Reshaping a minibinder against a PilZ domain-containing protein

The binder covers a patch of a Pirellulaceae PilZ domain-containing protein made of β-strands, neighbouring loops and a little helix. Aliphatic and aromatic side chains mingle there with charged ones, mostly basic.

Target sequence: MPSAWDEFFSETGVVTNLDPERRGKQRRIVRLKGLMAIDQPLPSIARRKYFFGVYTKDFSKDACGVVTPFQLFPEERVRLVLPTFWLELRVVRCHRETKTCFDTGFELLHRHDPHRSAFISGGNFLKV

Starting minibinder, 64 residues: SEEQSRDAFEIMAYILEQAIKRLSPEEFRQRLKLFRSMRDQLSPKIAEKLEKLLKEFEKKVNKR

This is the structural model for those sequences.
């Protein structure tokens, strides 16, 4: 664990957005632990079918930032499971910060309640 | 990796701990069903530990 993780999880507030052309409007710092699975990898990339842990950075109406443990590529689609809801996301950017920490940006496709059809619609794609 | 698998199990426990505080018992039981359905998407070592974890949380929610 990086020595700055305590500071990371305690940070709150609003992220200053200096680029008004970004898809997200105002971004809020939201530091949660979550589970991610890659539902639609790029065809040329071998992906494990297993869920992996991630840490959220911030959210807006239509976007979110997430620290992922390995590189994701634009256009891959993922599922992010959080304590009280889950999200369908599309990768738009990914930058390596450290060997095991990637600052990955996503477009929010759908937000779902935690008990609804998450395991029906998403789970079947991950068996392949 | 082994590190990624261990982090995933710890994060599952974290999610359940947060969810039981915030969801109604009915909503939380649906969350348990979600985690059971994820079993095939977990490494075998983690999948074995998951069932024990889910049983512990099921007891907690049934106690109120």
């Amino acid at each position: 664990m990086p020595s700055a993780w305590d500071e990371f999880f305690s940070e709150t507030g609003v992220v200053t957005n200096l680029d008004p052309e970004r898809r997200g409007k105002q971004r809020r710092i939201v530091r949660l632990k979550g589970l991610m699975a890659i539902d639609q990898p790029l065809p040329s990339i071998a992906r494990r079918k297993y869920f992996f842990g991630v840490y959220t950075k911030d959210f807006s109406k239509d976007a979110c930032g997430v620290v992922t443990p390995f590189q994701l590529f634009p256009e891959e689609r993922v599922r992010l499971v959080l304590p009280t809801f889950w999200l369908e996301l599309r990768v738009v950017r990914c930058h390596r910060e450290t060997k095991t920490c990637f600052d990955t940006g996503f477009e929010l496709l759908h937000r779902h309640d935690p008990h609804r059809s998450a395991f029906i619609s998403g789970g079947n794609f991950l068996k392949v | 990796s082994e590190e990624q698998s261990r982090d995933a199990f710890e994060i599952m426990a974290y999610i359940l701990e947060q969810a039981i505080k915030r969801l109604s018992p009915e909503e939380f039981r649906q969350r348990l069903k979600l985690f059971r359905s994820m079993r095939d998407q977990l490494s075998p070592k983690i999948a074995e530990k998951l069932e024990k974890l889910l049983k512990e949380f099921e007891k907690k929610v049934n106690k109120r």

Binder helix 1 lays I11, M12, Y14 and I15 across the target's K33–L35 strand. Binder Q18, R22, L23 and R31 meet the region around target P83 and T84. In helix 2, binder L34, F35 and M38 touch target F119, L35 and F51 respectively, and the following loop runs beside target Y50 and F51.

Each trial makes replacements in the working design, the best one so far. All structures and outcomes are computed, and none is confirmed by experiment.

Trial 1. The prediction for A8H/Q30T is reduced affinity. Binder A8, in helix 1, only grazes target L35, F51 and G53, while Q30, in helix 2, has no lasting partner. The variant cannot be placed reliably on the target. Histidine may crowd the space alanine occupies, but the two replacements cannot be judged separately.

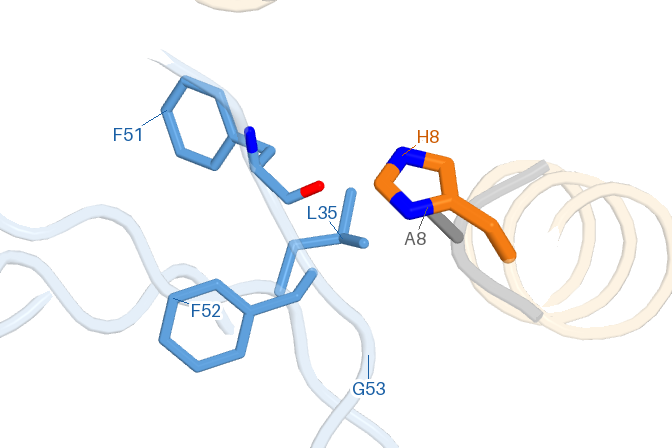
Binder A8H near target L35, F51 and G53, with the old side chain gray, the new one orange and target residues blue. The close-ups each come from a single predicted structure, whose polar contacts are dashed; some don't hold up in repeat predictions, and the text doesn't count them.

Trial 2. Set against the working design, L23E/E27L is predicted to bind far more weakly. Binder L23, in the loop after helix 1, rests on target T84, and E27, in helix 2, brushes target H115. No dependable complex emerges. Putting a charge where leucine packs could be costly, though E27L may contribute too.

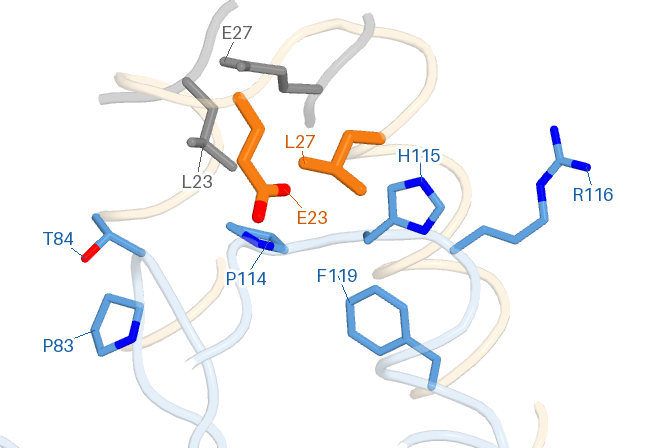
Binder L23E/E27L with target T84, P114, H115 and R116.

Trial 3. Built into the working design, Y14F/S43D greatly loosens predicted binding. Binder Y14 lies against target K33, and binder S43 against target Y50. The pair removes a hydroxyl from helix 1 and adds a charge to the loop after helix 2. With the variant's position uncertain, the contacts cannot say which matters.

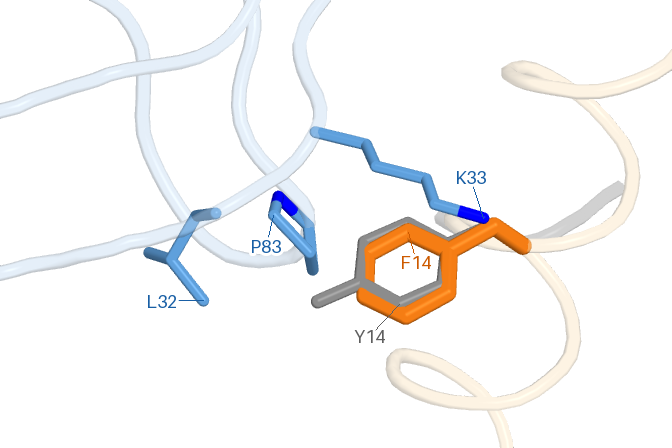
Binder Y14F beside target L32, K33 and P83.

Trial 4. For M38F/Q41F, the computed effect is a large drop in affinity. Both original binder residues touch target F51, and Q41 also forms a backbone-to-backbone hydrogen bond with it. Two rigid rings may fit poorly where flexible side chains sat, although there is no trustworthy model of the bound variant to show this.

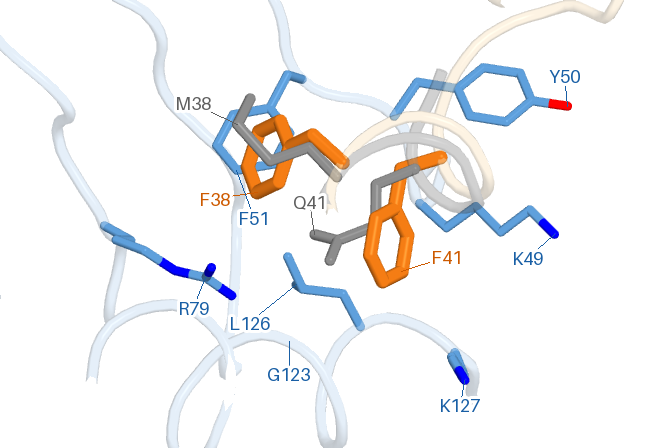
Binder M38F/Q41F laid onto the earlier design's pose, near target Y50, F51 and R79.

Trial 5. The M12F/M38L variant falls short of the working design in predicted binding. Binder M12 contacts target L35, and binder M38 contacts target F51. Both replacements stay hydrophobic, yet the variant finds no convincing placement. This suggests that shape matters at one or both sites, since unbranched methionine adapts more readily than phenylalanine or leucine.

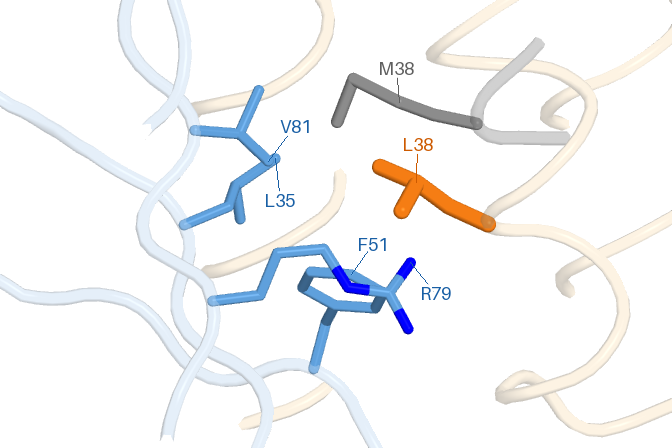
Binder M38L among target L35, F51, R79 and V81.

Trial 6. Introduced alone, M38F weakens modelled binding. The new ring in helix 2 still meets target F51, but binder Q41 loses both its packing and its backbone hydrogen bond with that residue. The bulkier side chain probably displaces the adjoining loop. A replacement can keep its own contact while costing a neighbour more.

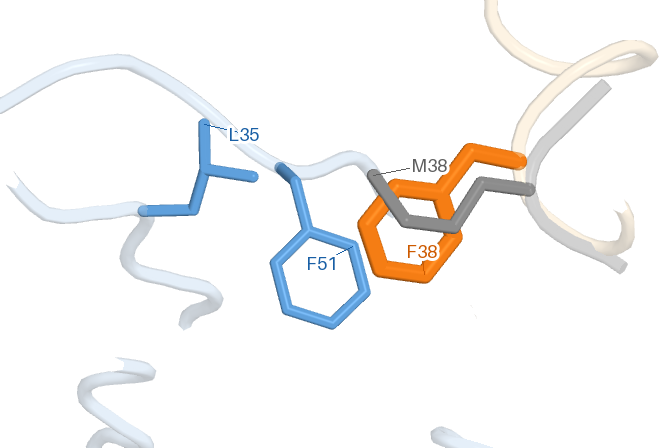
Binder M38F with target L35 and F51, the old binder laid onto the new pose.

Trial 7. R31E/S43M is predicted to be affinity-reducing. Binder R31, in helix 2, hydrogen bonds to the backbone of target L82 and P83, while binder S43 touches target Y50. The new arrangement is unresolved. Glutamate cannot donate hydrogen bonds as arginine does, a plausible cause that this pairing does not isolate.

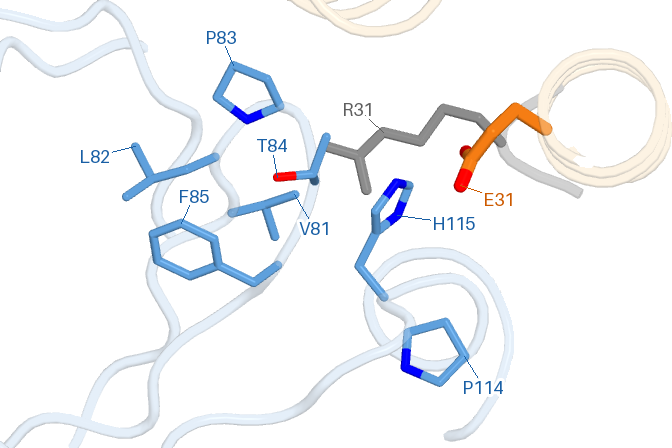
Binder R31E near target L82, P83, T84 and F85.

Trial 8. Compared with the working design, S43K is about equal in predicted binding. Lysine lies against target Y50 as serine did, and binder Q41 gains a hydrogen bond to target R79 without a clear benefit. This loop position seems to have room for a longer side chain, but the replacement is not kept.

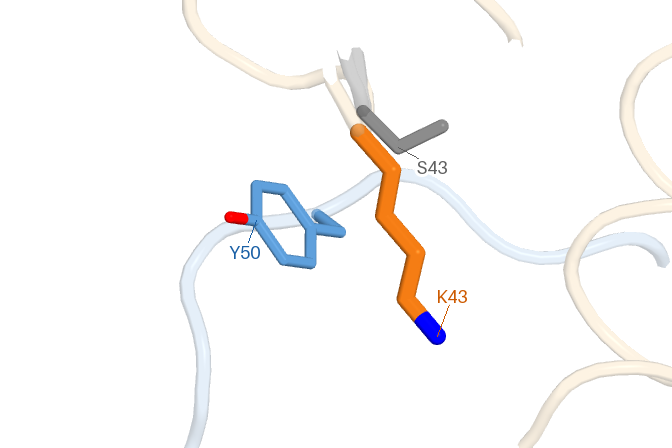
Binder S43K beside target Y50.

Trial 9. Placed in the working design, Y14Q loosens predicted binding. The binder's tyrosine rests on target K33, whereas the glutamine variant has no reliable bound structure. An aromatic ring can cover the hydrocarbon stem of lysine, and that contact may help seat helix 1 in this particular design.

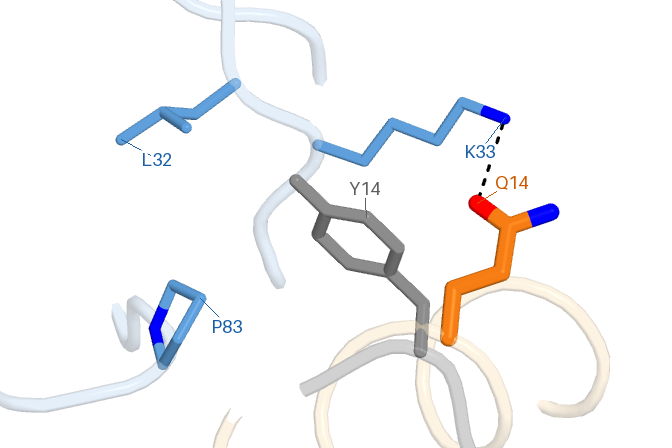
Binder Y14Q with target L32, K33 and P83.

Trial 10. The computed verdict on I15V is lower affinity. From helix 1, binder I15 nestles against target G34, L35 and P83. Valine, one carbon smaller, only skims target K33, L82 and P83. Both side chains are hydrophobic and β-branched, so lost reach is the likely explanation.

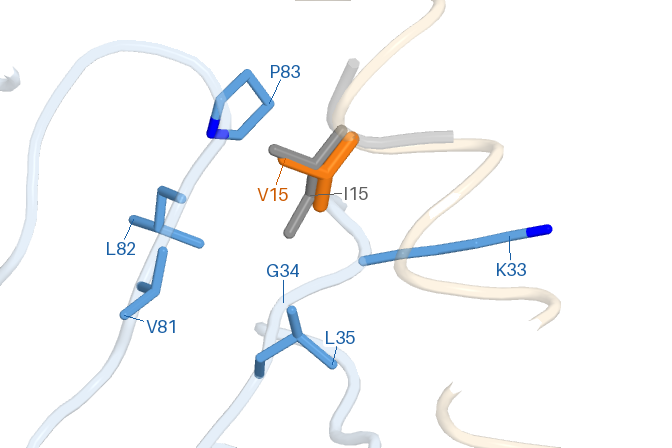
Binder I15V among target K33, G34, L35, L82 and P83.

Trial 11. Against the working design, Y14N/A19R shows far inferior predicted binding. In helix 1, it shortens the side chain lying on target K33 and puts a long cation where alanine scarcely reaches target P83. The variant's placement is uncertain. Crowding by arginine is possible, as is a cost from removing the ring here.

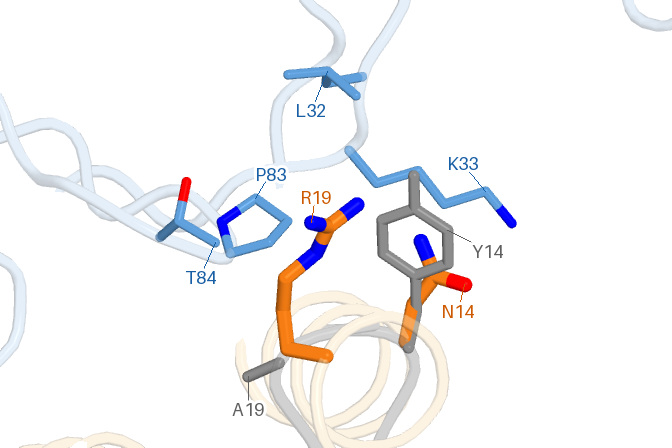
Binder Y14N/A19R laid onto the earlier design's pose, near target K33, P83 and T84.

Trial 12. Engineered into the working design, Q41E greatly tightens predicted binding. In the loop after helix 2, glutamate keeps glutamine's packing and backbone hydrogen bond with target F51 and adds a salt bridge to target R79. The shape barely changes, and the new attraction apparently outweighs repulsion from nearby target D39. Q41E is carried forward.

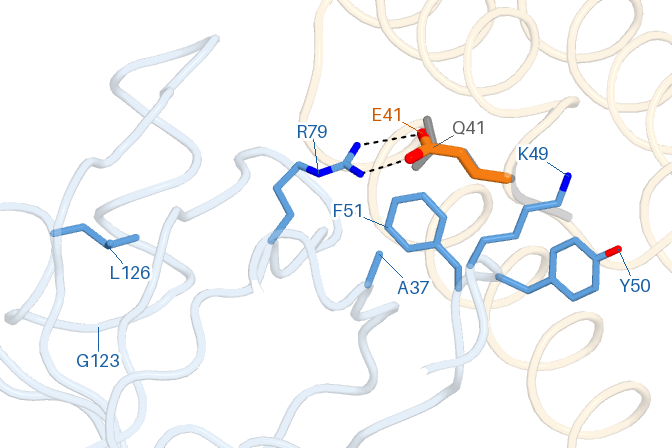
Binder Q41E with target Y50, F51 and R79.

Trial 13. The prediction for D7F is a loss of affinity. Binder D7, in helix 1, has no consistent contact, whereas phenylalanine reaches target M1, G53 and Y55. These added contacts do not explain the decline, a reminder that touching more of the target need not improve a design.

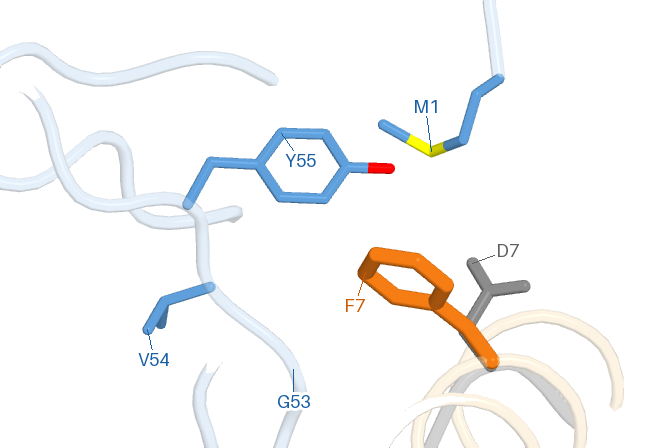
Binder D7F near target M1, G53 and Y55.

Trial 14. The Q18K/M38F variant falls far below the working design in modelled binding. Binder K18 and F38 retain the contacts with target P83 and F51 respectively, but their surroundings shift. Binder I15 leaves target G34, and binder L23 and R31 stop packing against target T84. Binder M12, Y14 and L23 instead gain target F51, P83 and P114 respectively. The rearranged fit appears poorer, and although M38F was unfavorable alone, its share here is unknown.

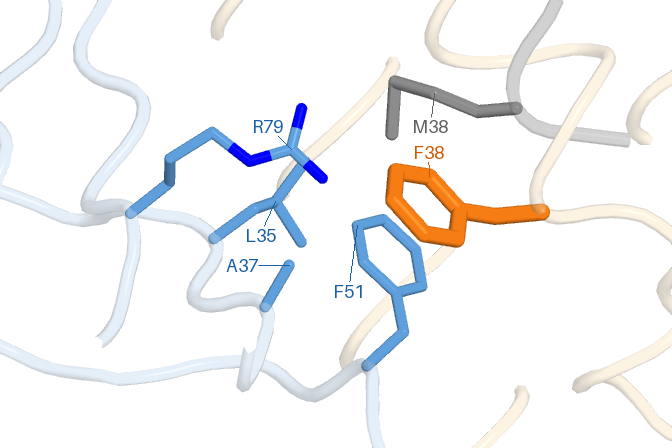
Binder M38F among target L35, A37, F51 and R79.

Trial 15. Added to the working design, E3D/A19R sharply weakens predicted binding. In helix 1, binder E3 has no stable partner and A19 only just meets target P83. No credible complex results. Both variants containing A19R fare very poorly, which casts suspicion on arginine's size or charge without proving it responsible.

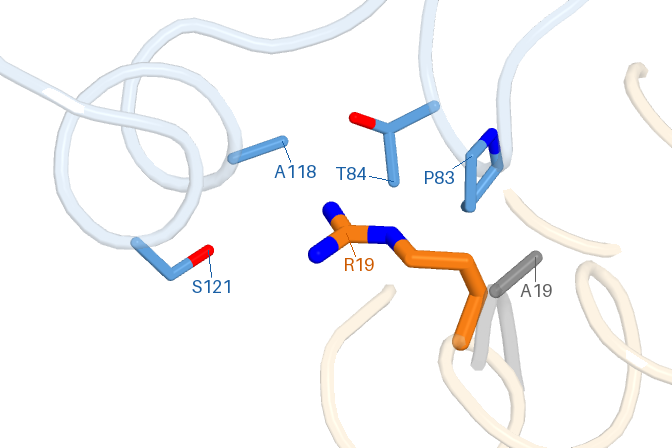
Binder A19R laid onto the earlier design's pose, near target P83, T84, A118 and S121.

Trial 16. I15N/E41L is computed to be strongly affinity-reducing. Asparagine brings a polar amide to the hydrophobic contact with target L35 and P83, while leucine cannot form the salt bridge with target R79. Either mismatch could account for the loss, and the variant's contacts are too uncertain to distinguish them.

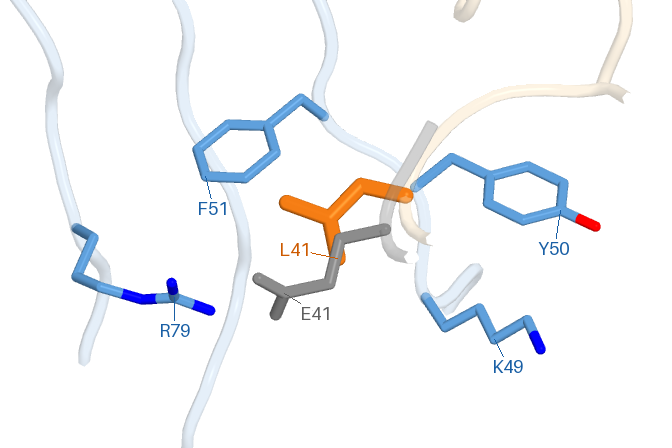
Binder E41L laid onto the earlier design's pose, beside target Y50, F51 and R79.

Trial 17. Set against the working design, S5D/Q30F has superior predicted binding. Neither original residue holds a steady contact. Now D5, in helix 1, forms a salt bridge with target R48, and F30, in helix 2, leans on target R116. Binder L23 also gains target P114, while binder L34 and M38 gain target F125. Carboxylates and aromatic rings both suit arginine, so either replacement may help. Both are carried forward.

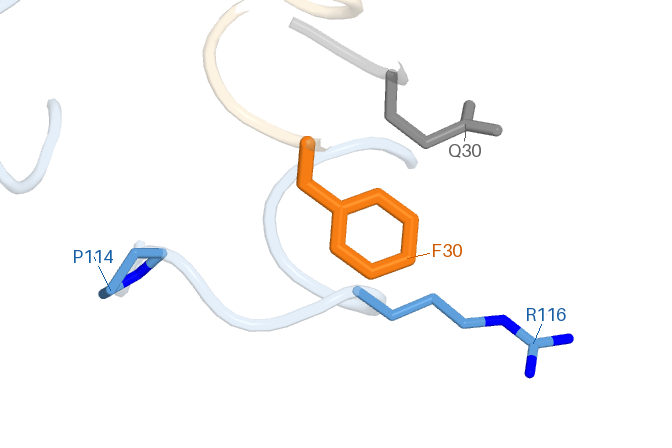
Binder Q30F with target P114 and R116.

Trial 18. Introduced into the working design, Y14N leaves predicted binding about the same. Asparagine still touches target K33, although binder I15 loses contact with target V81 and P83. Given the earlier cost of Y14Q, the interface added since may make the ring dispensable, or asparagine may simply fit differently from glutamine. The working design keeps Y14.

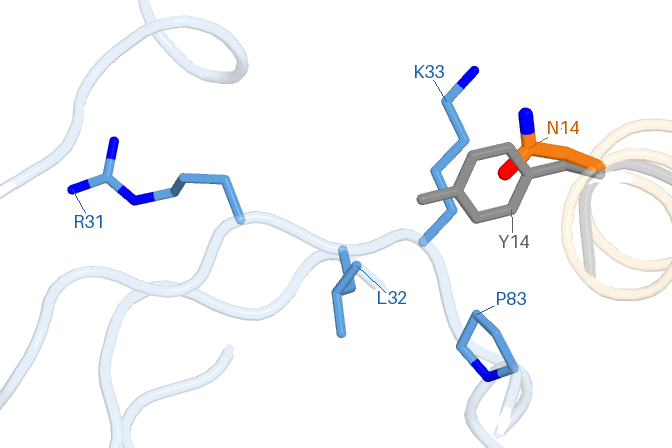
Binder Y14N beside target L32, K33 and P83.

The best design overall is S5D/Q30F/Q41E. It is predicted to bind far better than the starting minibinder, and its interface is modelled with confidence.

Final sequence: SEEQDRDAFEIMAYILEQAIKRLSPEEFRFRLKLFRSMRDELSPKIAEKLEKLLKEFEKKVNKR

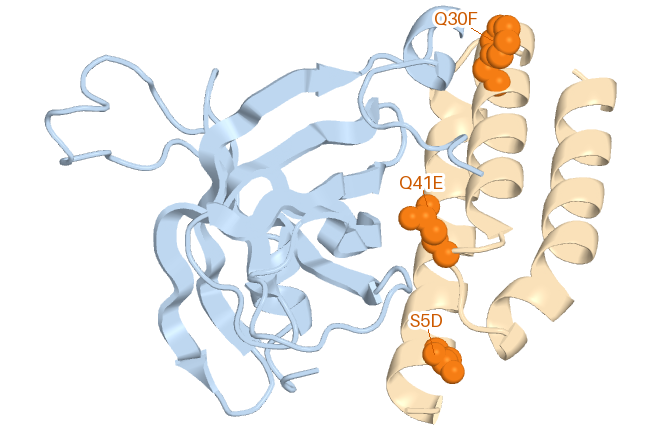
The whole final complex, with the target pale blue, the binder pale orange and the S5D/Q30F/Q41E side chains as orange spheres.

The predictions favor a hydrophobic core to the interface, with partners for the target's arginines around it. The clearest preference is glutamate at binder position 41, which pairs with target R79 while its backbone holds target F51. Aspartate at 5 and phenylalanine at 30, facing target R48 and R116, are favored as a pair.

In the core, binder I11, M12 and I15 cover the strand around target L35, with isoleucine preferred over valine at 15. Flexible methionine at 38 suits target F51 better than phenylalanine does. Binder R31 hydrogen bonds to the target backbone from L82 to F85, which argues for keeping a long donor there, though no trial isolates it. Position 43 accepts lysine in the starting design, and position 14 accepts asparagine in the final one.

The single replacements that the predictions disfavor are D7F, Y14Q, I15V and M38F. Paired replacements also counsel, less directly, against arginine at 19, glutamate at 23 or 31, and hydrophobic side chains at 41.